Researcher: What is the target?

Modeller: A Cro/CI family transcriptional regulator from Undibacterium, possibly just one domain of it. All structures and binding effects here are computer predictions rather than measurements.

Researcher: The target sequence is MENLLDSKIIDKLGGTSAVAKIFDISPPSVSDWKKTGIPKARRMYLELKYPDLFSTTQPSDNCSLSPVVQ

The starting design, a 90-residue minibinder, is SLSEREIDKLAEALLDLFVEEIKKIIKKKKVKNDDEKEELKRKILKKFRKKIKKILEKKGDLSKGDKKRIIKMVMKLLEVIIDLLLKKKQ

A model of the two together, with the target as the first chain:
Amino acid sequence: MENLLDSKIIDKLGGTSAVAKIFDISPPSVSDWKKTGIPKARRMYLELKYPDLFSTTQPSDNCSLSPVVQ
Amino acid sequence: SLSEREIDKLAEALLDLFVEEIKKIIKKKKVKNDDEKEELKRKILKKFRKKIKKILEKKGDLSKGDKKRIIKMVMKLLEVIIDLLLKKKQ
Repeated sequence: MENLLDSKIIDKLGGTSAVAKIFDISPPSVSDWKKTGIPKARRMYLELKYPDLFSTTQPSDNCSLSPVVQ
Repeated sequence: SLSEREIDKLAEALLDLFVEEIKKIIKKKKVKNDDEKEELKRKILKKFRKKIKKILEKKGDLSKGDKKRIIKMVMKLLEVIIDLLLKKKQ
């Protein structure tokens, strides 16, 4: 579920209040993101600035056929 | 006029609309050095500031203060995203 992953990302950043501070927006707007998902532009910012938060969801190649090699 | 939450949502819609176009512009442009990156950044920001102003002028329910706030919010995040995308391109 996209919302579950994005909710985890928000929690790792320190919760809705912490993320609202990062983006200088209202906390209810960030709370909405836990339900609807992080907006594309905000998600792109987070992926670029905090890549470690997305390490399990960013395979090194663009092909999803082999996201994990065991 | 608009609540803070509604202003945030409008800014998010504008950001989402523009970020894909910005990625395409940066991906397709050849930039050789930091001076060319800064010039491309300036051109992109100028272009999208104009686009935002035009979109907001068509919305009849926005105060002048609301328009300035939305422009400031959108442009602040676009600038950072452009910087990060240009660094990644190298």

Where do they meet?

Modeller: Binder helix 1 runs along the target's D24 to D32 stretch and on to P39 through M44. Binder helix 3 covers the target's F23, A41, R42, Y45 and L48.

Researcher: Every replacement I name is in the binder. Helix 3's V80 rests on the target's Y45. Would V80G hurt the predicted grip?

Modeller: No, it would improve it, making this the working design. Glycine only grazes Y45, but binder L84 now reaches that ring and L77 reaches target A41. Removing bulk may let the helix settle closer.

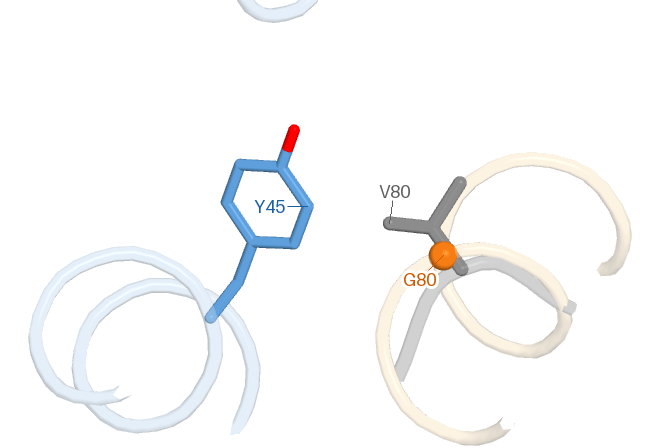
V80G beside target Y45, with the old side chain gray, the new residue orange and target residues blue. The close-ups each come from a single predicted structure, whose polar contacts are dashed; the text follows the consensus of the predictions, so the two can differ.

Researcher: Helix 1's E12 touches target P39 and forms a salt bridge with R42, while helix 3's K88 lies on L48. What consequence do E12D and K88F have?

Modeller: Predicted binding becomes stronger, and both are kept. The shorter aspartate retains the bridge and P39, and phenylalanine offers target L48 a greasier partner. Either could be responsible.

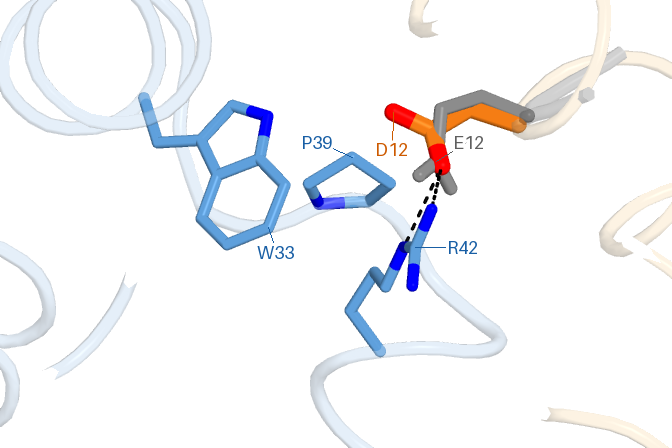
E12D with target W33, P39 and R42.

Researcher: Helix 1's R5 touches target P28 and pairs with D32; helix 3's K72 has no steady contact. I wonder whether R5Y with K72A makes a weaker binder.

Modeller: Not weaker, just equivalent in the prediction, so neither is kept. Tyrosine lies across target P28, S29 and D32 and hydrogen-bonds to D32, perhaps offsetting the lost salt bridge. A72 makes no lasting contact either.

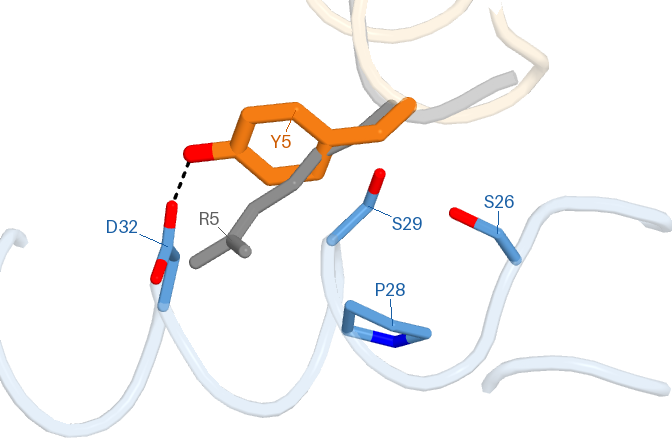
R5Y with target S26, P28, S29 and D32.

Researcher: Helix 3's L77 nestles against target F23, A41, R42 and Y45. Would L77Y hurt, together with R5Q at the P28 and D32 contact?

Modeller: Yes, predicted binding would weaken greatly. Binder Q5 keeps P28 but loses D32. Y77 adds hydrogen bonds to the target's A41 and R42 backbone, yet binder I81 shifts from A41 to M44 and V19 leaves K40. The ring may crowd the interface, though the lost bridge could also matter.

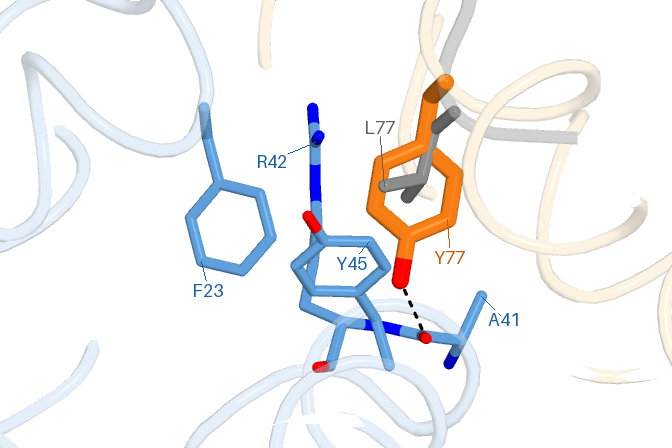
L77Y with target F23, A41, R42 and Y45.

Researcher: Helix 1's E4 only brushes target S26. What does E4K do, paired with R5Y in place of the D32 bridge?

Modeller: Predicted binding is essentially unchanged, and the working design stays. Lysine settles on target S26, tyrosine makes the same contacts as before, and binder M73 reaches I25, without evident benefit.

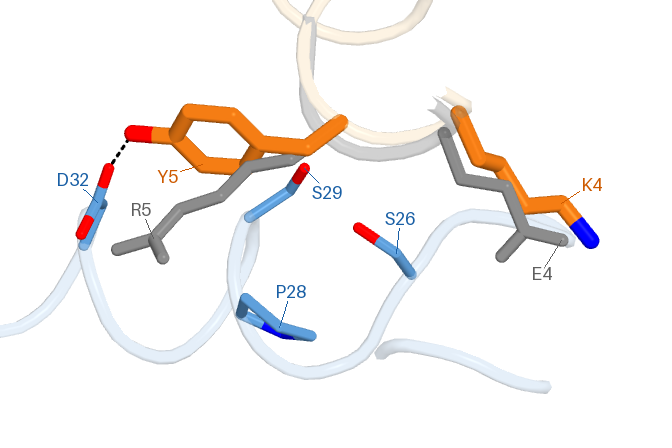
R5Y and E4K with target S26, P28, S29 and D32.

Researcher: On helix 1, D12 bridges to target R42 and E20 to K40. Is a variant with D12W and E20R a weaker binder?

Modeller: Far weaker, by prediction, with no reliable placement on the target, so there are no new contacts to interpret. Both acids facing positive target residues are gone, and added bulk and charge repulsion could each contribute.

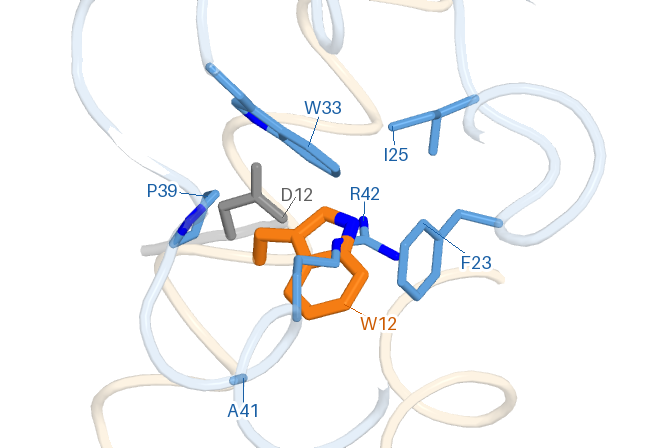
D12W laid onto the earlier design's pose, with target F23, I25, W33, P39, A41 and R42.

Researcher: Would R5Y alone hurt, given the arginine's contacts with target P28 and D32?

Modeller: No, predicted binding holds steady, and arginine stays for now. The ring again covers target P28, S29 and D32, so packing plus a hydrogen bond seems an even trade for the salt bridge.

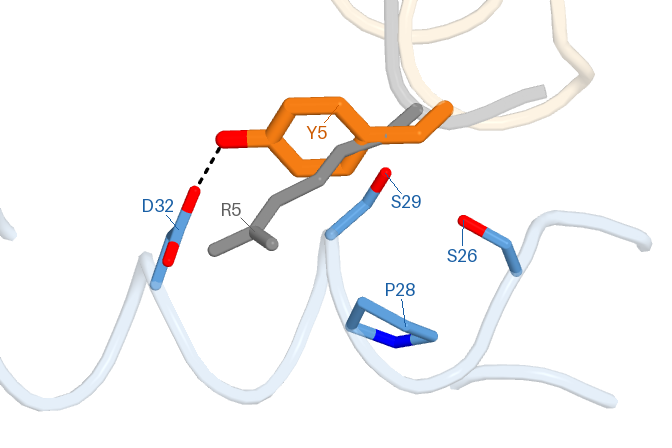
R5Y with target S26, P28, S29 and D32.

Researcher: Helix 3's L84 touches target Y45, L48 and K49. What follows from L84I with R5Y?

Modeller: Predicted binding becomes weaker. Tyrosine behaves as before and was neutral alone, which points to L84I. Isoleucine keeps all three partners, but binder L77 and I81 both lose target A41. Branching near the backbone may shift the helix.

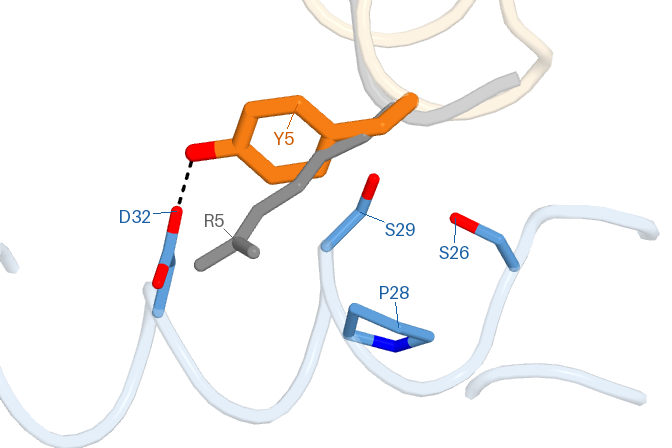
R5Y with target S26, P28, S29 and D32.

Researcher: Helix 1's L15 sits against target A41. Does L15A, combined with E4K near S26 and R5Y near D32, weaken the binder?

Modeller: The prediction is stronger, in fact, and all three enter the working design. A15 scarcely meets A41, while binder K4 hydrogen-bonds to the target's D24 backbone and touches I25 and S26. Y5 keeps its usual partners, M73 gains I25 and L77 loses F23. The other two replacements were neutral as a pair, so L15A makes the difference here, possibly by letting helix 1 sit closer.

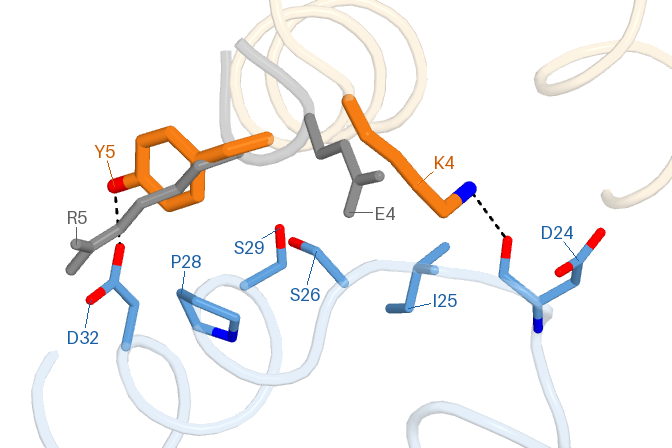
R5Y and E4K with target D24, I25, S26, P28, S29 and D32.

Researcher: Helix 1's L10 has no steady target contact, and helix 3's M73 touches I25. Would L10H with M73S hurt?

Modeller: No, predicted binding would improve, and both carry forward. H10 stays out of the interface, S73 just skims target R42, and binder L77 regains F23 while losing A41. These contacts don't clearly explain the gain.

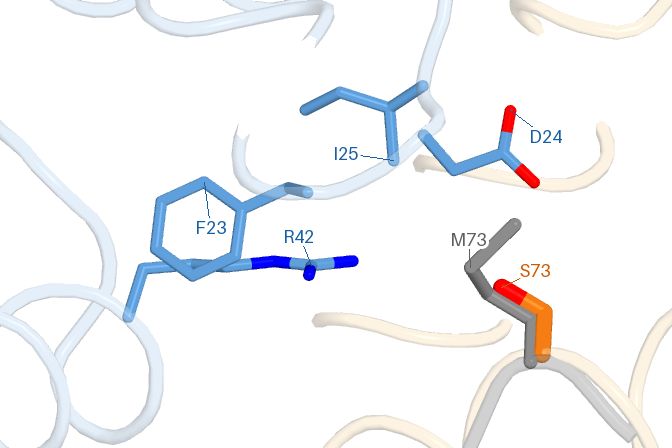
M73S with target F23, D24, I25 and R42.

Researcher: Helix 1's K23 meets target M44; on helix 3, I81 meets A41 and Y45, and L85 meets L48. What do K23F, I81F and L85Q do?

Modeller: Predicted binding stays about level, so none is kept. The binder's new F23 still touches M44, F81 spans M44, Y45 and L48, and Q85 nearly loses L48. Gains and losses may cancel.

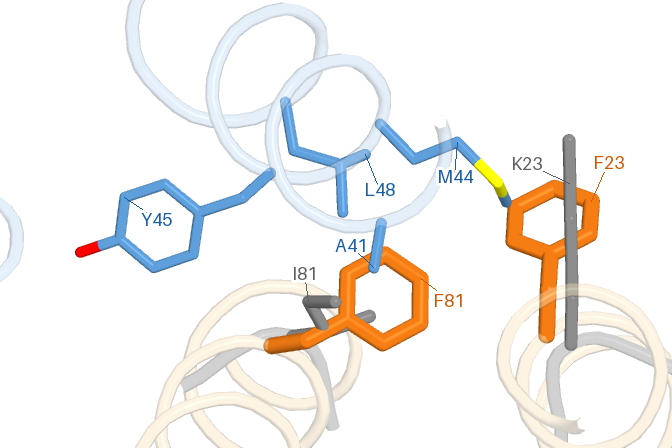
I81F and K23F with target A41, M44, Y45 and L48.

Researcher: E20 leans on target K40, helix 3's V74 has no steady contact, and F88 by now only grazes L48. Do E20L, V74A and F88R make a weaker binder?

Modeller: Just an equivalent one in the model, so the working design stands. L20 keeps target K40, R88 rests on L48, A74 stays clear, and binder L77 adds A41 and Y45. Position 20 apparently needn't be acidic.

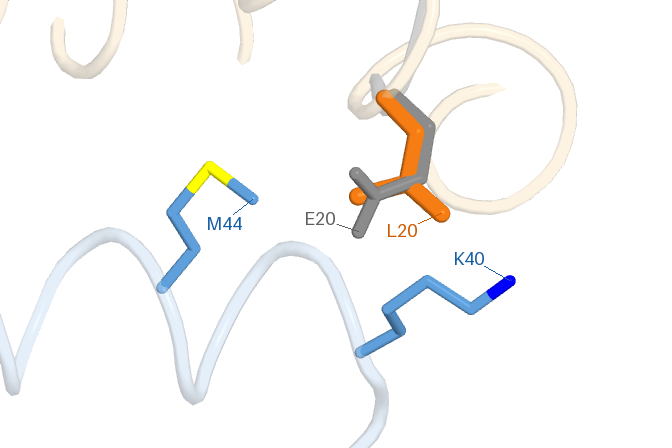
E20L with target K40 and M44.

Researcher: K4 now forms a salt bridge with target D24. Helix 1's D16 hydrogen-bonds to the backbone of K40 and A41, and I81 touches A41 and Y45. Would K4Y, D16L and I81L hurt?

Modeller: Yes, predicted binding would fall sharply. Y4 barely reaches target S26, and L16 merely touches K40, which binder V19 loses. L81 keeps its partners and adds M44. The lost polar anchors are the likelier cause, since leucine's side chain cannot hydrogen-bond and tyrosine lacks the charge.

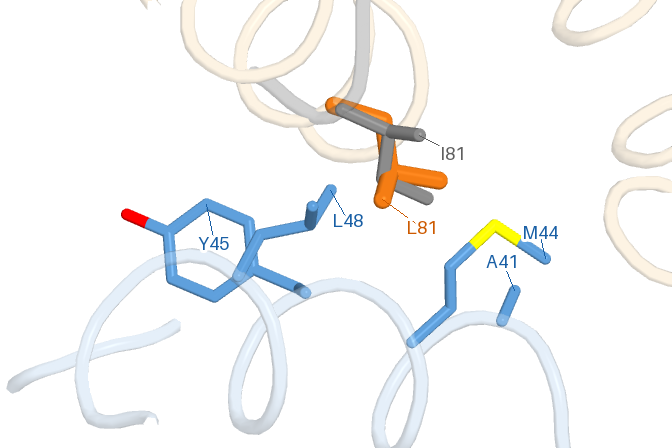
I81L with target A41, M44, Y45 and L48.

Researcher: Helix 1's D8 hydrogen-bonds to target S26 and S29, K9 pairs with D32, and D16 holds the K40 and A41 backbone. What comes of D8P, K9R and D16T?

Modeller: Predicted binding becomes much weaker. P8 retains only target I25, R9 has no steady partner, and T16 only touches K40. Binder K4 also comes away, although E20 bridges to K40. Proline may distort the helix, but so many polar contacts vanish that blame can't be assigned.

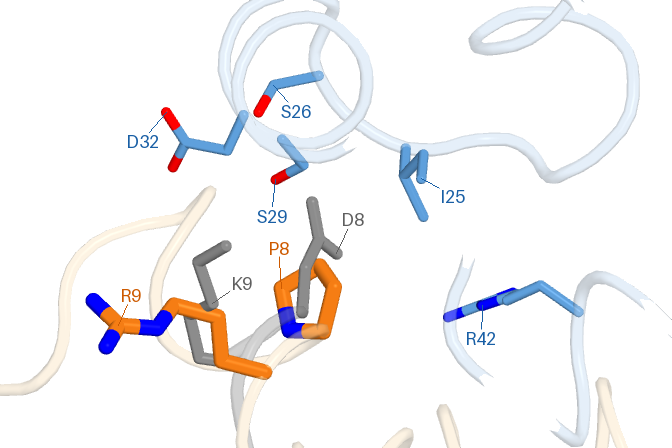
D8P and K9R with target I25, S26, S29, D32 and R42.

Researcher: D12 touches target P39 and pairs with R42. Does D12Y by itself weaken the binder?

Modeller: Yes, drastically, in the prediction. Tyrosine keeps P39 but loses R42, and binder D8 parts from target S29. This spot seems to need a compact acid, which also fits the tryptophan variant.

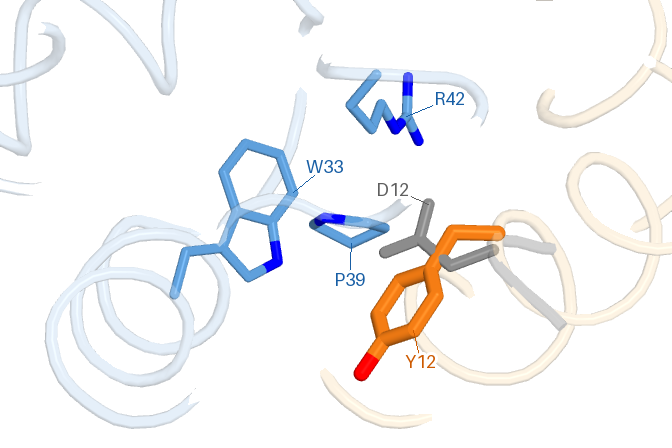
D12Y with target W33, P39 and R42.

Researcher: K4 and K9 bridge to target D24 and D32, while S73 skims R42. Would K4M, K9A and S73N hurt?

Modeller: Yes, predicted binding would weaken. M4 keeps target I25 and S26, but both bridges disappear, and binder D16 loses P39. N73 hydrogen-bonds to R42 and L77 gains A41, apparently too little compensation.

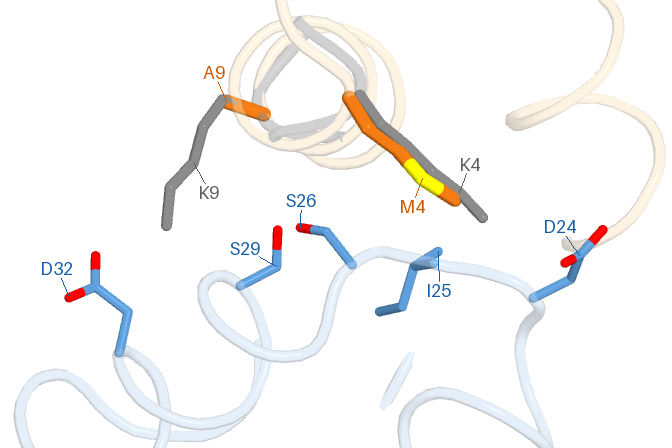
K4M and K9A with target D24, I25, S26, S29 and D32.

Researcher: L77 touches target F23 and R42, and L84 touches Y45, L48 and K49. What is the consequence of L77W with L84V?

Modeller: Predicted binding becomes far weaker. W77 adds target A41 and Y45 and binder L85 gains M44, but V84 loses K49. On helix 1, K4 loses its D24 bridge and D8 loses S29. The large ring may tilt the binder, though valine could share the blame.

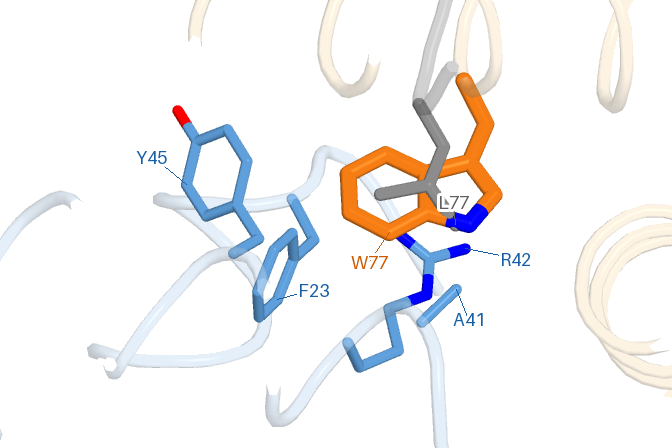
L77W with target F23, A41, R42 and Y45.

Researcher: Which design is best overall?

Modeller: The working design with E4K, R5Y, L10H, E12D, L15A, M73S, V80G and K88F. It is predicted to bind far better than the start, with a confidently modelled interface.

Its sequence is SLSKYEIDKHADALADLFVEEIKKIIKKKKVKNDDEKEELKRKILKKFRKKIKKILEKKGDLSKGDKKRIIKSVMKLLEGIIDLLLKFKQ

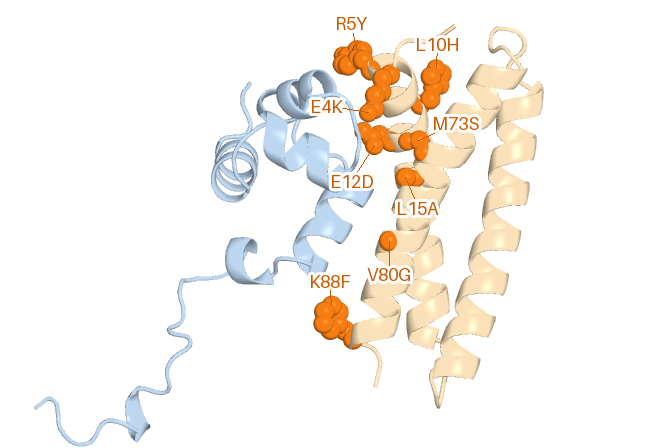
The final complex, with the target pale blue, the binder pale orange and side chains that differ from the start as orange spheres.

Researcher: What does this target want from a binder?

Modeller: The predictions favor polar anchors along helix 1. Binder D8 holds target S26 and S29, D12 pairs with R42, and D16 holds the K40 and A41 backbone. Binder K4 and K76 meet target D24, and K9 meets D32, where tyrosine or arginine at binder position 5 also serves.

They also favor moderate hydrophobic side chains at binder 19, 77, 81, 84 and 85, covering the target's F23 and its A41 to L48 face, with small residues at binder 15 and 80. Binder positions 20, 23 and 88 look tolerant.

Avoid an aromatic ring at binder 12. Rings at 77, isoleucine or valine at 84, proline at 8, and loss of D16 or the helix 1 lysine bridges also look unfavorable, although those appear only in combined variants.